# Fitting a nanobody to an acyl carrier protein

We begin with a nanobody modelled against the helices of its target, an acyl carrier protein from Azorhizobium.

Here is the target: MPIREGILQATDRVAEQLIRDILATHGKLSVQPATLKATDDLYQVGLSSLATVNVMLEIENRAGVVIPDEALTRATFQTITSLTALLQHLGDQGGA

And here is the starting design: EVQLVESGGGLVQAGGSLRLSCVASGITIGNRWMAWYRQPPGNERDWVATIIGNYIYYADSVKGRFTVSRDNAKNTLYLQMNSLEPEDTATYYCWDKRENIWGQGTLVTVSS

The binder's framework residues Y37, W47 and W102 cover target I7, A10 and V14, while W33 in CDR1 rests against target T11, A15 and L87. CDR2 spans target V14, L18 and R62, and CDR3 reaches toward target D92. Every structure and binding effect we discuss is computed rather than measured.

## CDR1, CDR2 and CDR3

If the binder takes on N31R and K97F, its complex is predicted to form about as readily as before. Binder R31 gains a hydrogen bond to the backbone of target N61. Binder F97 leans on target T11, G91 and D92, giving up lysine's hydrogen bond to Q88 and salt bridge with D92. Gain and loss may cancel, and we keep neither edit.

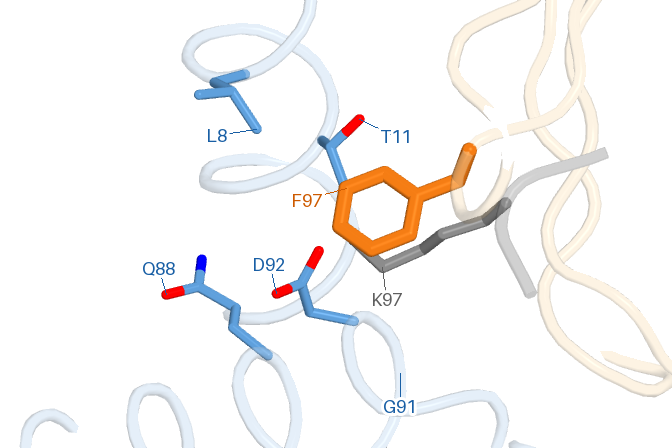
Here is K97F near target T11, Q88 and D92, with the old side chain gray, the new one orange and target residues blue. Each close-up shows one of several predicted models, with close polar atoms joined by dashes; the text follows the consensus of the predictions, so the two can differ.

I52R with Y55W probably impairs binding severely, according to the prediction. Binder I52 originally nestles against target V14, L18 and A63, and binder Y55 hydrogen-bonds to target R62. The mutant cannot be placed reliably, perhaps because a charge suits that greasy patch poorly, though the larger ring may also interfere.

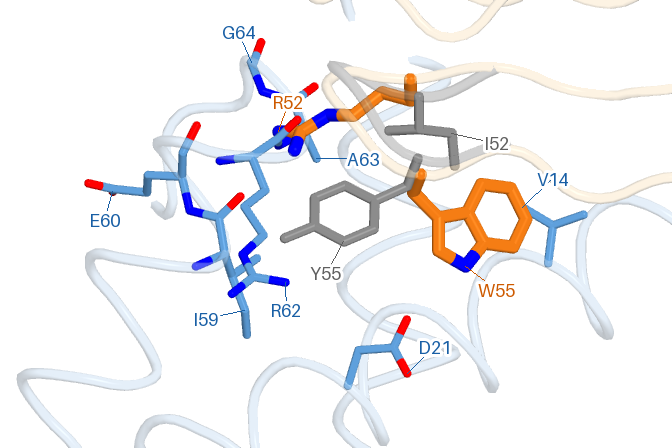
I52R and Y55W are laid onto the earlier pose, near target V14, D21 and R62.

With K97F alone, the modelled mutant seems to bind less strongly than the best design so far, still our starting sequence. Its position is uncertain, but phenylalanine cannot supply lysine's polar links to target Q88 and D92. This suggests that N31R compensates in the first mutant.

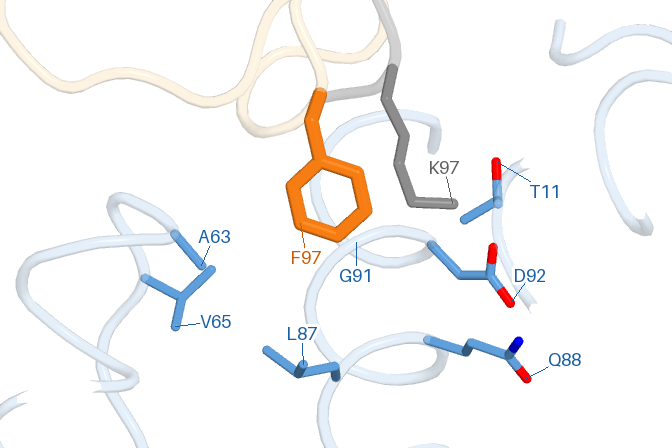
K97F appears with target Q88, G91 and D92.

If we make Y55K and R98F, the complex is expected to form far less readily. We remove the binder's tyrosine against target R62 and its arginine along target G94 and G95. No dependable structure emerges, so repulsion between the new lysine and target R62 is only a possibility.

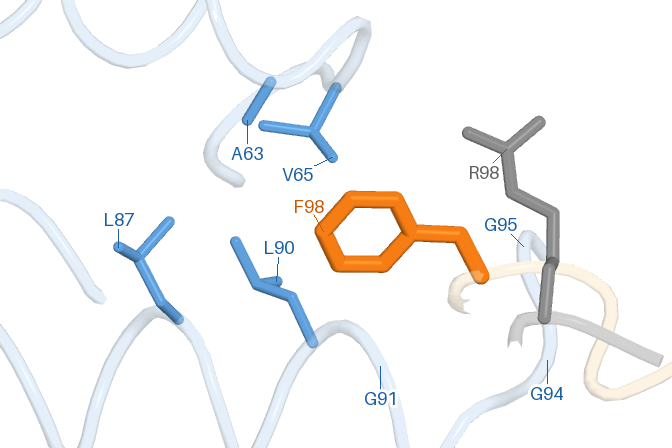
R98F is shown with target G91, G94 and G95.

## CDR2 and the patch around target V14

T50L with I52N is predicted to impair binding greatly. Both original side chains touch target V14, and the mutant has no clear placement. Polar asparagine may be a poor partner for valine, or leucine may crowd binder position 50; we cannot separate the two.

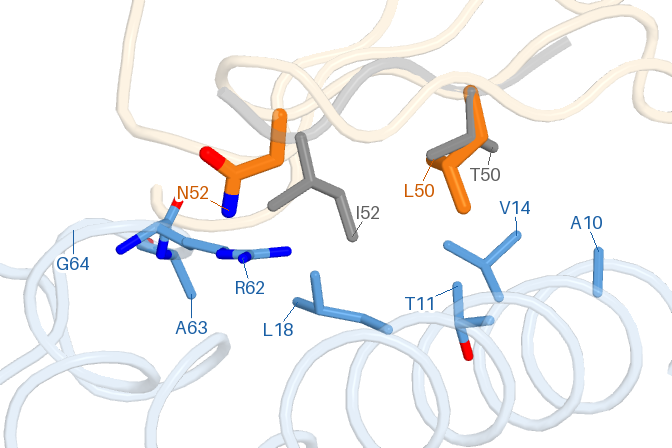
T50L and I52N are overlaid on the earlier pose, beside target V14 and L18.

It seems from the computation that the Y55F, Y57F mutant binds far less strongly than the best design so far. Only hydroxyl groups disappear, but the original tyrosines hydrogen-bond to target R62 and D21, respectively. With the new arrangement unresolved, we infer only that at least one hydroxyl matters here.

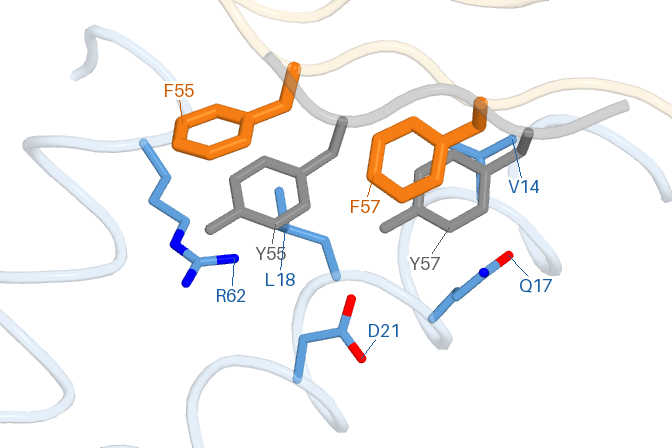
Y55F and Y57F appear with target Q17, D21 and R62.

If the binder undergoes G53A, its complex is predicted to form about as readily. Glycine and alanine both just graze target R62, so the methyl group apparently adds little, while binder I52 slips off target V14. We keep glycine.

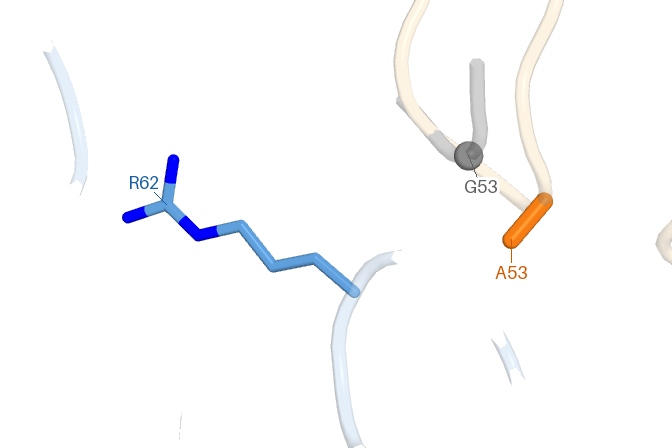
G53A is drawn beside target R62.

## CDR3 and the middle of CDR2

R98G probably makes little difference to computed binding. Arginine's contact with target G94 and G95 gives way to a light brush past that region, suggesting that this side chain is dispensable. Binder W33 picks up target G91, and binder I52 loses target V14. The edit is not carried forward.

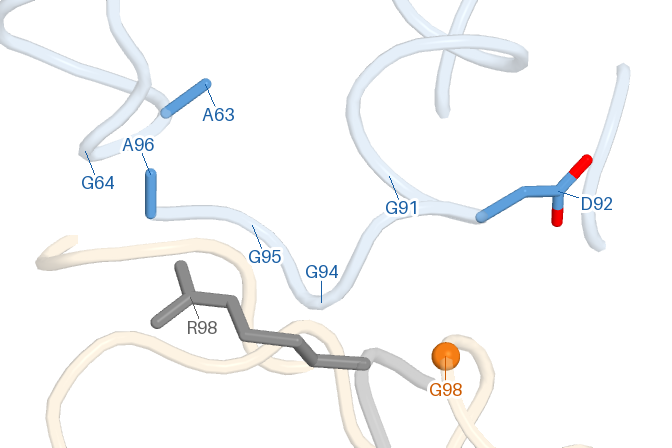
R98G is shown near target D92, G94 and G95.

The I52A, G53R mutant is modelled as binding much less strongly than the best design so far. We have no trustworthy view of its contacts. Alanine may leave a gap over target V14 and L18, and the new arginine could be repelled by target R62.

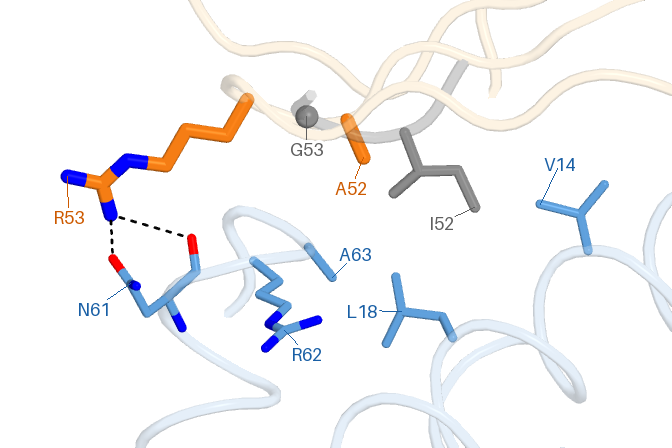
I52A and G53R appear among target V14, L18 and R62.

If we make I52Y alone, the complex is expected to form far less readily. This time binder position 52 is responsible. Although the mutant's placement is unclear, a long, rigid ring with a polar tip plausibly fits badly where isoleucine meets target V14, L18 and A63.

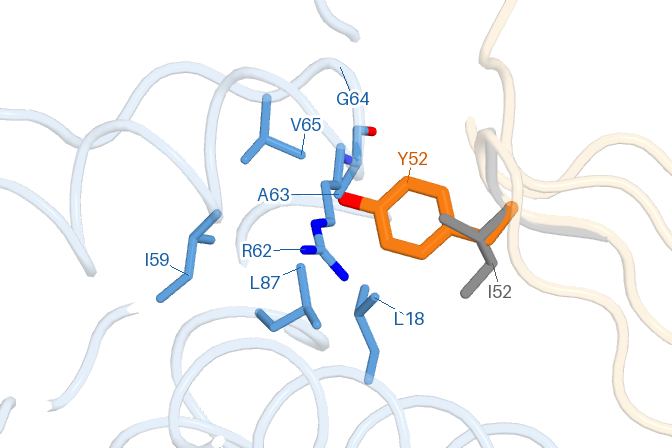
I52Y is laid onto the earlier pose, near target L18, A63 and L87.

K97S with R98G probably impairs binding, the prediction tells us. Binder S97 hydrogen-bonds to the backbone of target G91, but lysine's links to target Q88 and D92 vanish. New contacts from binder W33 to target A63 and G91 apparently cannot compensate. Since R98G alone changes little, losing lysine is the likelier cause.

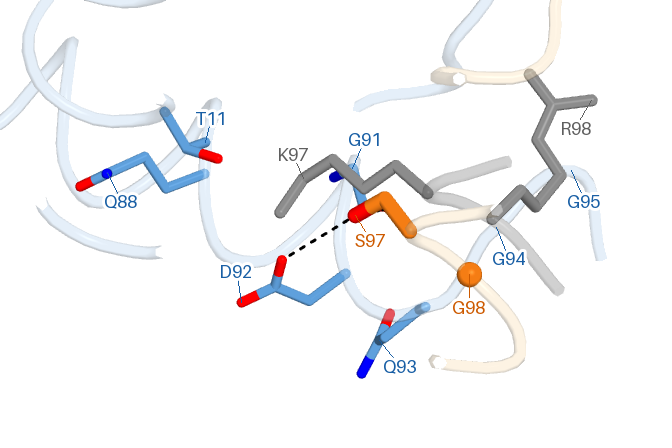
K97S and R98G are drawn with target Q88, G91 and D92.

It seems that the modelled I52L mutant binds far more strongly than the best design so far, and we carry it forward. Leucine keeps target V14 and trades L18 and A63 for A15. Binder N31 and W33 now meet target G64 and G91, respectively, and binder Y37 hydrogen-bonds to the backbone of target I7. Moving the side chain's branch may let the whole interface settle better, even though binder W33 leaves target T11, and binder Y57 and K97 lose their hydrogen bonds to target D21 and Q88.

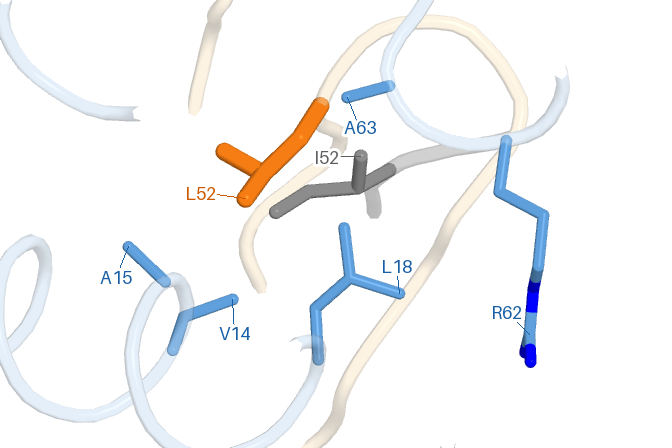
I52L appears with target V14, A15, L18 and A63.

## CDR1 and CDR2 around target A63

If this new binder undergoes W33Q and N54S, its complex is predicted to form far less readily. Binder W33 lies against target L87, Q88 and G91, while binder N54 hydrogen-bonds to the backbone of target N61 and R62. The mutant's arrangement is uncertain, but glutamine lacks the broad ring and serine has less reach, so either could be costly.

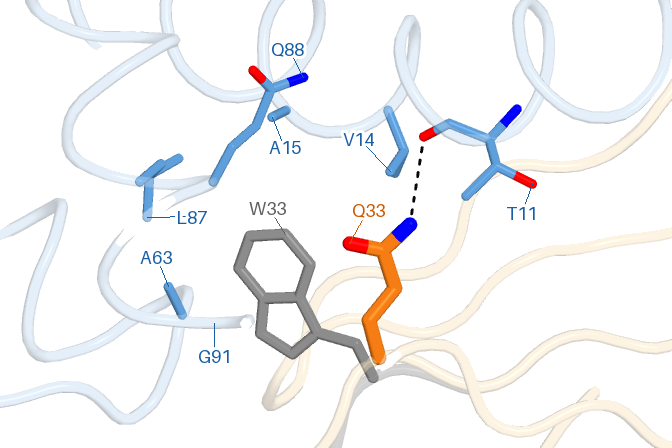
W33Q is shown among target L87, Q88 and G91.

N31R with Y57G is predicted to improve binding, and both edits join I52L. Binder R31 keeps asparagine's contact with target G64 and adds hydrogen bonds to the backbone of E60 and N61, near a helix end where carbonyls can welcome a positive charge. Binder G57 gives up most of tyrosine's contact with target V14 and Q17. Nearby, binder G53 gains a backbone hydrogen bond to target A63 as binder Y55 loses its own to target R62. Arginine plausibly helps, but neither edit is tested alone.

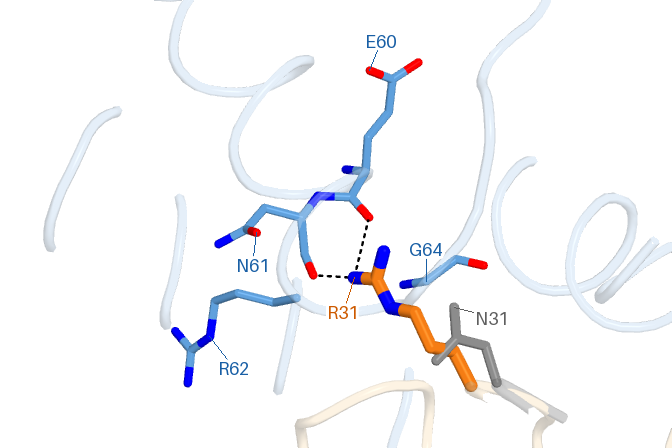
N31R appears beside target E60, N61 and G64.

The W33F, Y55R mutant seems, in the prediction, to bind far less strongly than the best design so far, and its contacts cannot be assigned reliably. Phenylalanine lacks the ring NH with which binder W33 can hydrogen-bond to the backbone of target A63. Arginine may poorly replace binder Y55, which now covers target V14, L18 and R62 and hydrogen-bonds to D21.

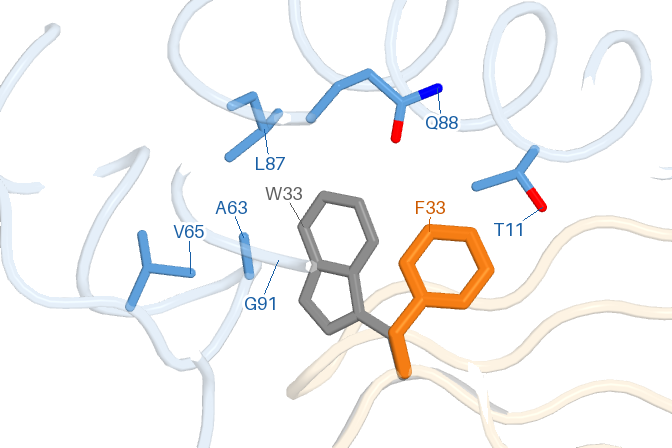
W33F is overlaid on the earlier pose, near target A63, V65 and L87.

If we make R31F and L52F, the complex is expected to form much less readily. Binder F31 still touches target G64 but loses arginine's hydrogen bonds. Binder F52 leaves target V14 and A15 for L18, A63 and L87, perhaps displacing binder W33, which loses target A63, V65 and L87. Either edit could contribute.

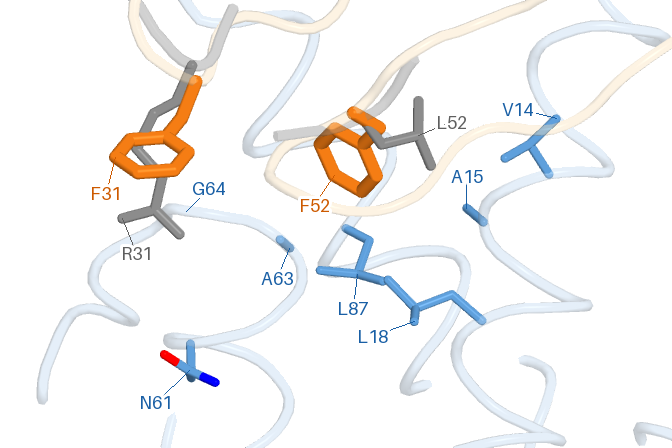
R31F and L52F are drawn with target L18, N61, G64 and L87.

## The whole interface

The best design overall carries N31R, I52L and Y57G. It is predicted to bind far more strongly than the start, with a confidently modelled interface.

Here is its sequence: EVQLVESGGGLVQAGGSLRLSCVASGITIGRRWMAWYRQPPGNERDWVATILGNYIGYADSVKGRFTVSRDNAKNTLYLQMNSLEPEDTATYYCWDKRENIWGQGTLVTVSS

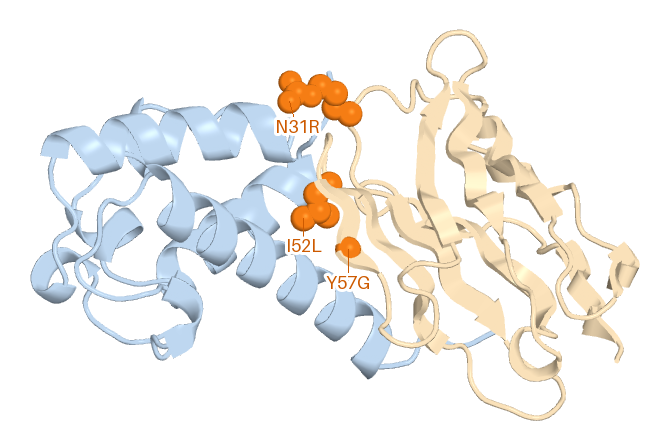
The final complex has the target pale blue, the binder pale orange and the changed side chains as orange spheres.

So what does this target want? Most clearly, the predictions favor a medium aliphatic side chain at binder position 52, with leucine against target V14 and A15. They favor lysine at binder position 97, paired with target D92, while the unedited framework aromatics cover target I7, A10 and V14.

On the less direct evidence of paired edits, they also favor binder R31 reaching the target's backbone, and binder W33 and Y55, rings that both cover nonpolar surface and hydrogen-bond. Binder positions 57 and 98 can tolerate glycine. The predictions argue against aromatic rings at binder position 52, probably against tiny, polar or charged residues there too, and against stripping the hydrogen-bonding groups from binder positions 31, 33, 55 and 97.